Terpredoxin is a small iron-sulfur electron carrier from Pseudomonas. The site considered here is a patch of helices and loops where acidic side chains lie among hydrophobic ones, and the binder is a nanobody, numbered sequentially along its chain. All structures and outcomes here are computed predictions, not laboratory measurements.

Target sequence: MPRVVFIDEQSGEYAVDAQDGQSLMEVATQNGVPGIVAECGGSCVCATCRIEIEDAWVEIVGEANPDENDLLQSTGEPMTAGTRLSCQVFIDPSMDGLIVRVPLPA

Starting nanobody: QVQLVESGGGLVQAEGSLRLSCLVSGDLLSRYAVGWYRQAPGKQREFVARILSSGTTAYADSVRGRFTISKDNSKKTLYLQMGSLQPEDTAVYYCRLYGINAYWGQGTQVTVSS

Co-folded model of the target and the binder:
């Protein structure tokens, strides 16, 4: 089982076990990680679905697909190479030790 | 329109090989991550393999070393080469596109006899 570390700027680090095929949103919500809330009902356009993949992990996780990228850009918030929607990042065995930063709400 | 059409399933004896194909509409295969999942009767759908648009791959531990995911963007086809098949690999295999919405093919049955 891949282990994922969520870093929430307000409340610290949450190291949790994930299952292959789960989204980061599912992993976070099932483990009580603050700052990632499933309020957007799977549409994932709210600020709480937005995460930052640590730079070292961006290549392994991969870039946002074009439609996810369009959705992220529509918010008008600054983006980095690691900016993703948590509902669109799916865990696989290559992601053991993945570090995810939960940004403050816009 | 997103369309994913799997083919290549069938009945095969243990230790045999099979290659699955998934035809992907448009130019989506070159721009999106895609993968294979499977579902055995009475079980949850499980991850098998994925390939990023960059070509980077990942595999479930249960299939590592036996299965190979690949793609041919010019033929708009995702492949899963399955070797050393065992009865436990019996399942419906689904092609998946990793877009904003989850897009799935209809599935293709693979049955491995002992």
């Amino acid at each position: 089982m891949p282990r994922v570390v969520f870093i929430d700027e307000q409340s610290g680090e949450y190291a949790v076990d994930a299952q292959d095929g789960q989204s980061l949103m599912e992993v976070a919500t099932q483990n009580g990680v603050p700052g990632i809330v499933a309020e957007c009902g799977g549409s994932c356009v709210c600020a709480t679905c937005r995460i930052e993949i640590e730079d070292a992990w961006v290549e392994i996780v991969g870039e946002a697909n074009p439609d996810e990228n369009d959705l992220l850009q529509s918010t008008g918030e600054p983006m980095t190479a690691g900016t993703r929607l948590s509902c669109q990042v799916f865990i696989d065995p290559s992601m053991d030790g993945l570090i995810v930063r939960v940004p403050l709400p816009a | 329109q997103v369309q994913l059409v799997e083919s290549g399933g069938g009945l095969v004896q243990a230790e045999g090989s099979l290659r699955l194909s998934c035809l992907v509409s448009g130019d989506l295969l070159s721009r999106y991550a895609v993968g294979w999942y499977r579902q055995a009767p009475g079980k949850q759908r499980e991850f098998v393999a994925r390939i990023l648009s960059s070509g980077t791959t990942a595999y479930a531990d249960s299939v590592r070393g036996r299965f190979t995911i690949s793609k041919d963007n010019s033929k708009k086809t995702l492949y899963l080469q399955m070797g050393s098949l065992q009865p436990e690999d019996t399942a419906v295999y689904y092609c998946r596109l990793y877009g904003i919405n989850a897009y799935w093919g209809q599935g293709t049955q693979v049955t491995v006899s002992s």

At the outset, the binder's CDR1 lies against target Asn65, Pro66 and Asp67. CDR2 reaches target Asp92 through Arg50, while CDR3 covers target Phe90 and sets Ile100 beside Gln88. Each round makes replacements in the running best, initially this design.

With Thr56Arg/Gly99Gln/Ile100Leu, the predicted hold on the target loosens sharply. Binder Ile100 originally packs against target Asp67, Glu68, Leu71 and Gln88, with Gly99 skimming the surface beside it. The variant has no reliable pose. Glutamine may crowd the space that glycine leaves, but the three changes cannot be separated.

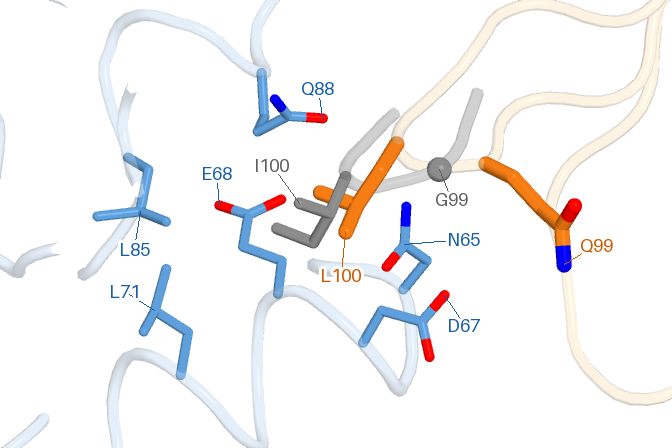
Ile100Leu and Gly99Gln near target Asn65, Asp67 and Gln88, with old side chains gray, new ones orange and target residues blue. These views use one predicted model apiece and draw its polar contacts as dashes; the description keeps to bonds found in a majority of the models.

The Ala58Val/Gly99Ser/Ile100Met mutant is expected to bind far less avidly than the running best. It enlarges binder Ala58, which rests on target Asp92, and again gives position 99 a side chain. Either could cause crowding, though the structure is too uncertain to tell.

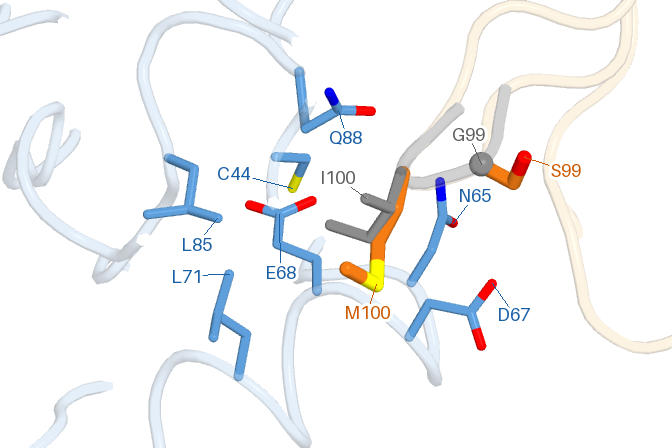
Ile100Met and Gly99Ser near target Asp67, Leu71 and Gln88.

The Arg50Lys/Arg96Ile/Tyr98Thr/Ile100Thr variant is predicted to bind worse, and its placement is uncertain. Binder Arg50 normally forms a salt bridge with target Asp92 and hydrogen bonds to Ser94 and the Ile60 backbone, a network lysine can hardly copy. Shrinking binder Arg96 and Tyr98 may also uncover target Phe90.

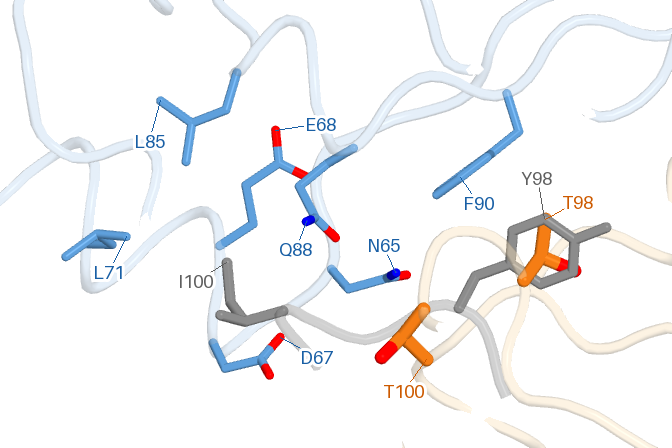
Ile100Thr and Tyr98Thr, overlaid on the earlier pose near target Gln88 and Phe90.

With Tyr32Trp/Ile100Pro, the modelled hold weakens greatly, and no dependable pose remains. Binder Tyr32 fits along target Asn65, Pro66 and Asp67, where tryptophan may be too bulky. The backbone of binder Ile100 hydrogen bonds to target Asp67 and Gln88, and proline has no amide hydrogen to donate.

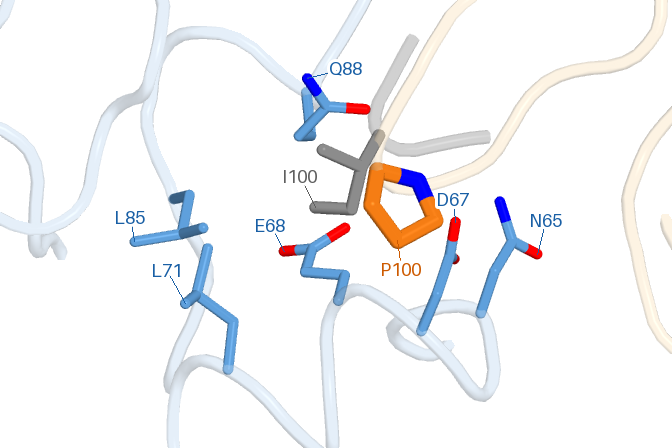
Ile100Pro, overlaid on the earlier pose near target Asp67 and Gln88.

The Ala33Ser/Leu52Trp/Tyr59Asn/Tyr98His mutant is expected to bind much less avidly. Binder Ala33 makes no steady contact, Leu52 only brushes target residues 59 to 62, and Tyr59 grazes Pro93. The large tryptophan may not fit, and histidine may cover target Phe90 poorly, but no clear pose is available to check.

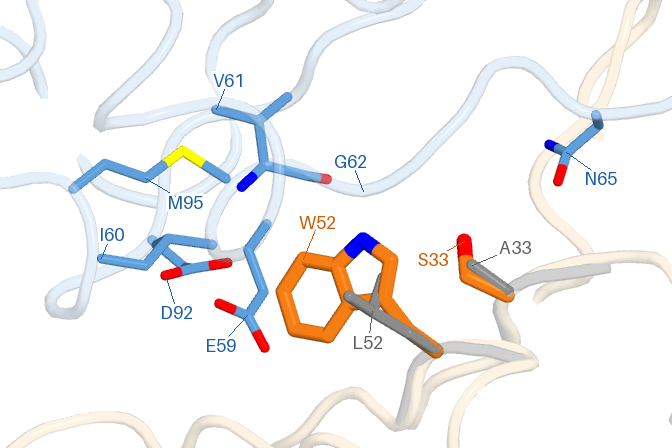
Leu52Trp and Ala33Ser, overlaid on the earlier pose near target Val61, Gly62 and Asn65.

The Arg50His/Tyr98Ala variant is predicted to bind far worse, with no settled position on the target. Histidine is shorter than arginine and usually neutral, so it is a poor partner for target Asp92. Alanine removes the ring that lies against target Phe90.

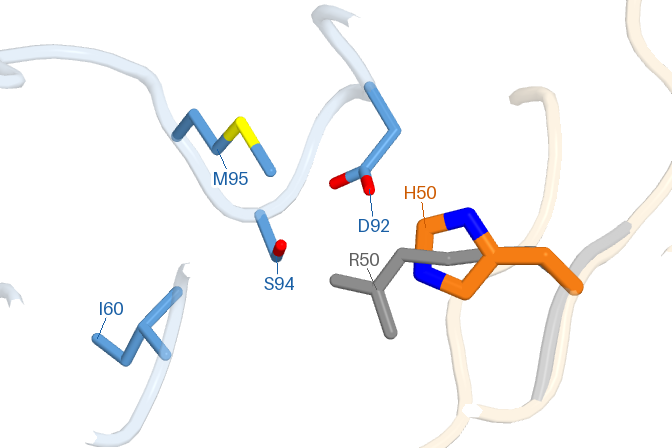
Arg50His, overlaid on the earlier pose near target Ile60, Asp92 and Ser94.

With Val34Met/Leu52Ile/Thr56Arg/Ile100Leu, the predicted hold tightens, and this becomes the running best. Where threonine made no steady contact, binder Arg56 forms a salt bridge with target Glu59 and packs on Ile60, a plausible source of the gain. Binder Leu100 keeps the old packing but loses the hydrogen bond to target Gln88, while Ile52 makes only glancing contact and Met34 nothing steady. Elsewhere, binder Arg50 gains a bond to the target Val61 backbone, and binder Phe47 leaves Asp20. Two of these replacements appeared in round one, which casts suspicion on Gly99Gln there.

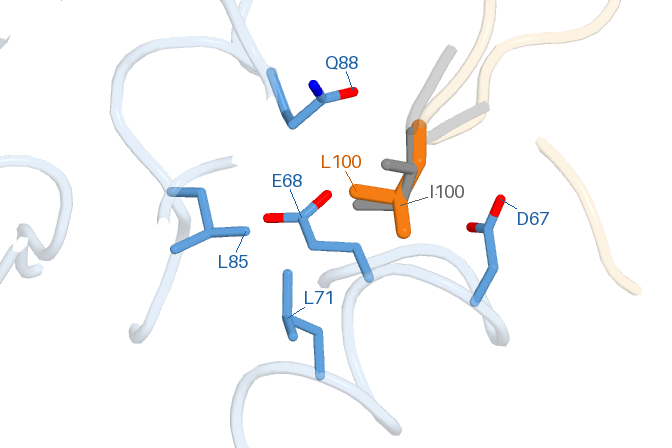
Ile100Leu near target Asp67, Glu68, Leu71 and Gln88.

The Ile52Arg/Arg56Thr/Leu100Ile mutant is expected to bind far less avidly, and it cannot be placed reliably. It gives up the bridge to target Glu59, but Thr56 and Ile100 both belong to the starting binder, which docks. Arg52 is therefore the likelier trouble, putting a long, charged side chain beside target Val61 and Gly62.

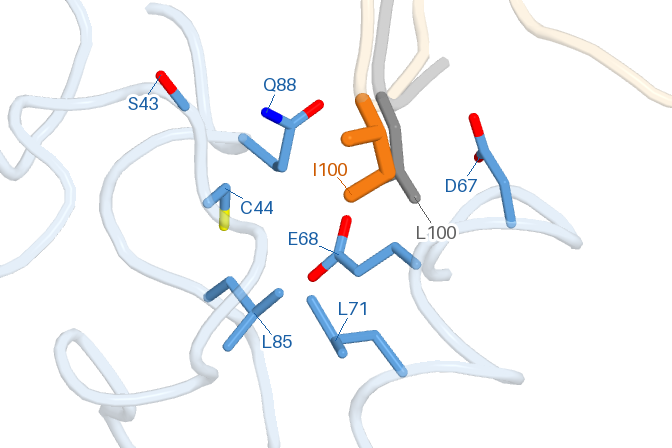
Leu100Ile near target Asp67, Leu71 and Gln88.

The Tyr32Phe/Arg50Pro/Leu100Tyr variant is predicted to bind much worse and has no convincing pose. Phenylalanine lacks the hydroxyl of binder Tyr32, a residue that now hydrogen bonds to the target Asp67 backbone. Proline cannot reproduce the polar network of binder Arg50, and tyrosine may overfill the space by target Leu71.

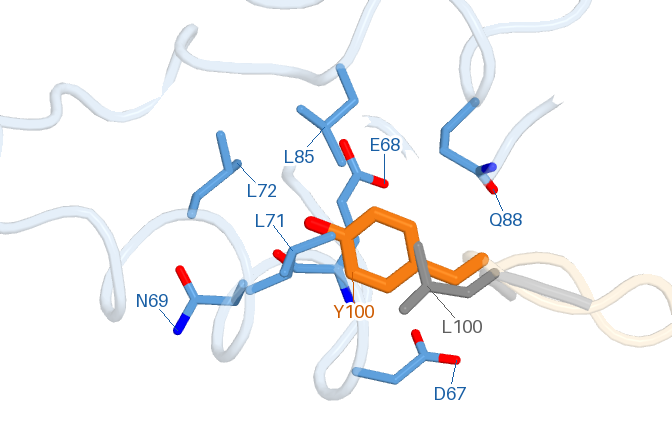
Leu100Tyr, overlaid on the earlier pose near target Glu68, Leu71 and Gln88.

With Arg56Ser/Leu100Ile, the computed hold tightens, and both replacements carry forward. Binder Ile100 regains its backbone bond to target Gln88, though it no longer packs on Leu71, and binder Asp61 settles against target Pro93. Yet serine surrenders the bridge to target Glu59, and binder Arg50 and Tyr98 lose their bonds to Val61 and Asn65, respectively. The contacts do not readily explain the gain.

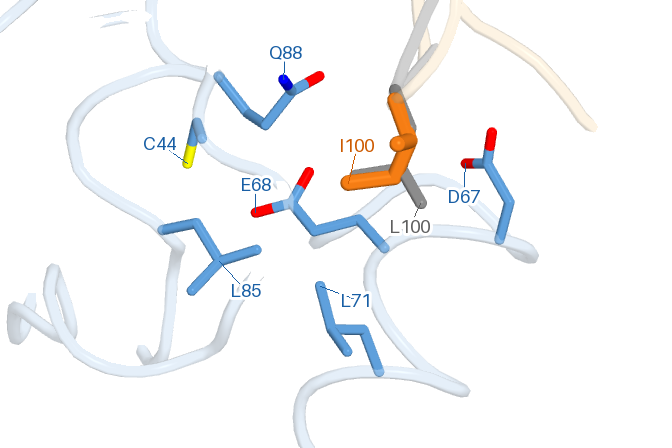
Leu100Ile near target Asp67, Glu68 and Gln88.

The Arg31Thr/Ser54Asp/Asn101Tyr/Ala102Ser mutant is expected to bind far less avidly, with no trustworthy pose. Binder Arg31 packs on target Pro66, whereas Asn101 just grazes Asp67 and the other two make no steady contact. Removing a positive charge and adding a negative one may be costly near this acidic surface.

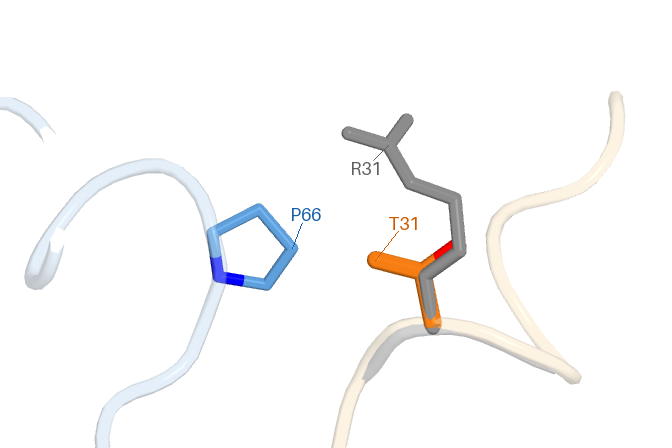
Arg31Thr, overlaid on the earlier pose near target Pro66.

The Ala33Ile/Ile52Leu/Ser56Arg variant is predicted to bind better, and it becomes the running best. Binder Ile33 keeps the backbone hydrogen bond that alanine now makes to target Asn65 and adds packing against that residue. Binder Leu52 packs on target Val61 and Gly62, as isoleucine had come to do, and Arg56 restores the contacts with Glu59 and Ile60. The added packing and the salt bridge could both contribute.

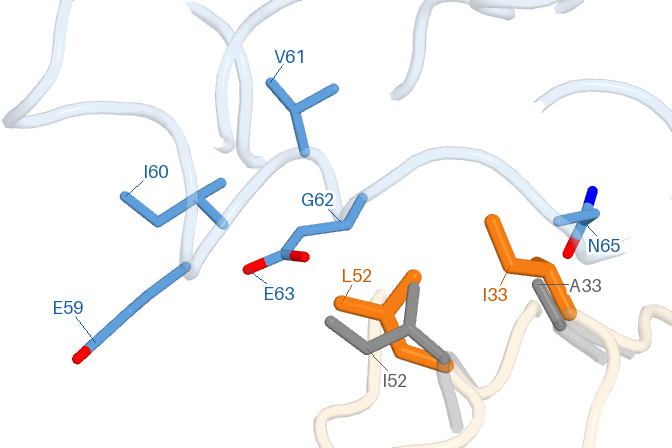
Ile52Leu and Ala33Ile near target Val61, Gly62 and Asn65.

With Ile33Lys/Arg50Ser/Tyr59Ile/Tyr98Phe, the predicted hold loosens. Binder Ser50 scarcely reaches target Asp92, so the arginine's network disappears, and Lys33 keeps only the backbone bond to Asn65. Binder Phe98 still covers target Phe90 and gains a backbone bond to Asn65, while position 59 still just grazes Pro93. The losses also spread: binder Asp61 leaves target Pro93, Arg96 leaves Phe90, and Ile100 loses its bond to Gln88.

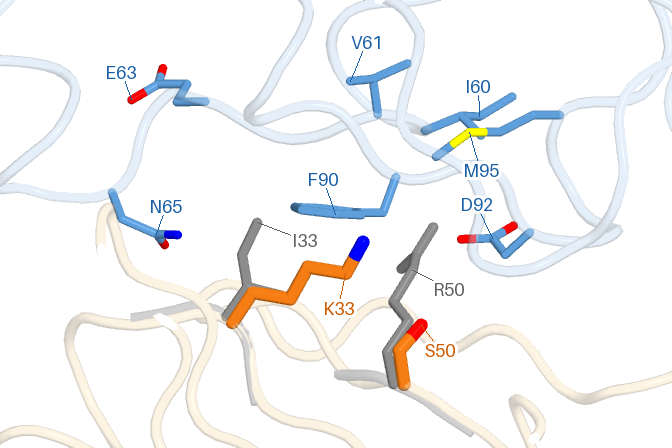
Ile33Lys and Arg50Ser near target Ile60, Asn65 and Asp92.

The Ile33Leu/Arg50Lys mutant is expected to bind less avidly than the running best. Binder Lys50 keeps the salt bridge to target Asp92 but trades the bonds to Ile60 and Ser94 for one to the Phe90 backbone, suggesting that charge alone does not replace arginine's broad guanidinium group. Binder Leu33 loses the packing on target Asn65, and Leu52 lifts off Val61 and Gly62. A regained backbone bond from binder Tyr98 to target Asn65 apparently does not compensate.

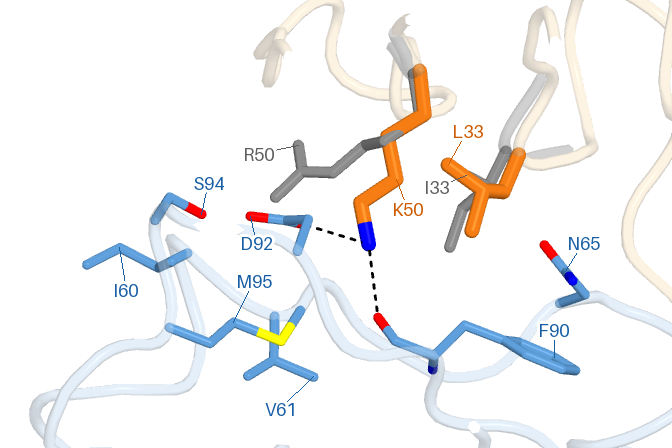
Arg50Lys and Ile33Leu near target Asn65, Phe90, Asp92 and Ser94.

The Leu52Arg/Arg56Lys/Tyr98Thr/Gly99Thr variant is predicted to bind far worse, and its pose is unresolved. Lysine could in principle still pair with target Glu59. The other replacements repeat earlier suspects: a charge beside target Val61, no ring over Phe90, and a side chain at binder position 99.

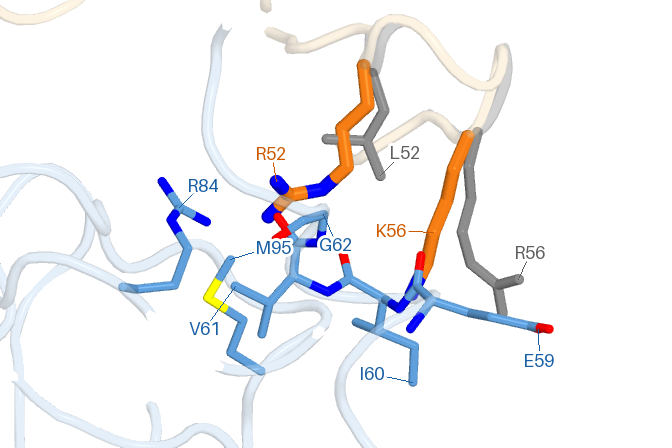
Leu52Arg and Arg56Lys, overlaid on the earlier pose near target Glu59, Ile60 and Val61.

With Arg31Asp/Tyr32Asp/Tyr98Lys, the modelled hold loosens drastically, leaving no credible pose. Two carboxylates replace the binder side chains packed around target Pro66, where nearby Asp67 and Glu68 may repel them. Lysine also removes the aromatic partner of target Phe90.

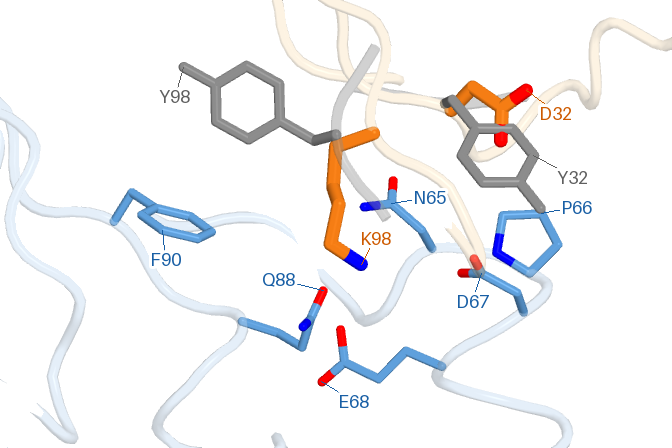
Tyr32Asp and Tyr98Lys, overlaid on the earlier pose near target Pro66, Asp67 and Phe90.

The best design overall comes from round twelve. It differs from the start by Ala33Ile/Val34Met/Thr56Arg, has a confidently modelled interface, and is predicted to bind far better.

Final nanobody: QVQLVESGGGLVQAEGSLRLSCLVSGDLLSRYIMGWYRQAPGKQREFVARILSSGRTAYADSVRGRFTISKDNSKKTLYLQMGSLQPEDTAVYYCRLYGINAYWGQGTQVTVSS

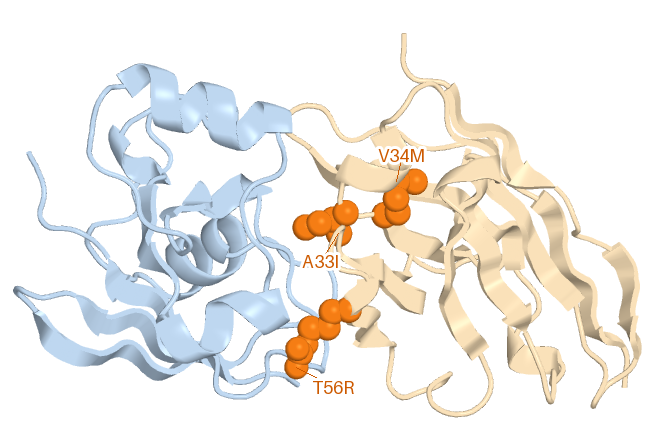
The final complex, with the target pale blue, the binder pale orange and side chains that differ from the start as orange spheres.

Although no replacement is tested alone, the predictions favor a consistent set of features. Binder position 50 suits arginine, linking target Asp92, Ser94 and Ile60. Arginine at 56 adds a bridge to target Glu59, though a design with serine there also fares well. Target Asn65, Pro66 and Asp67 are best met by binder Arg31, Tyr32 and Ile33, and target Phe90 by an aromatic ring at 98 alongside Arg96. Medium-sized aliphatic side chains, leucine or isoleucine, suit position 52 by target Val61 and position 100 by Gln88, while framework Phe47 and Asp61 rest on target Pro93.

The predictions disfavor designs that replace binder Arg50, add a side chain at 99, put bulk or charge at 52, place proline or tyrosine at 100, strip the ring from 98, or bring acidic residues into CDR1.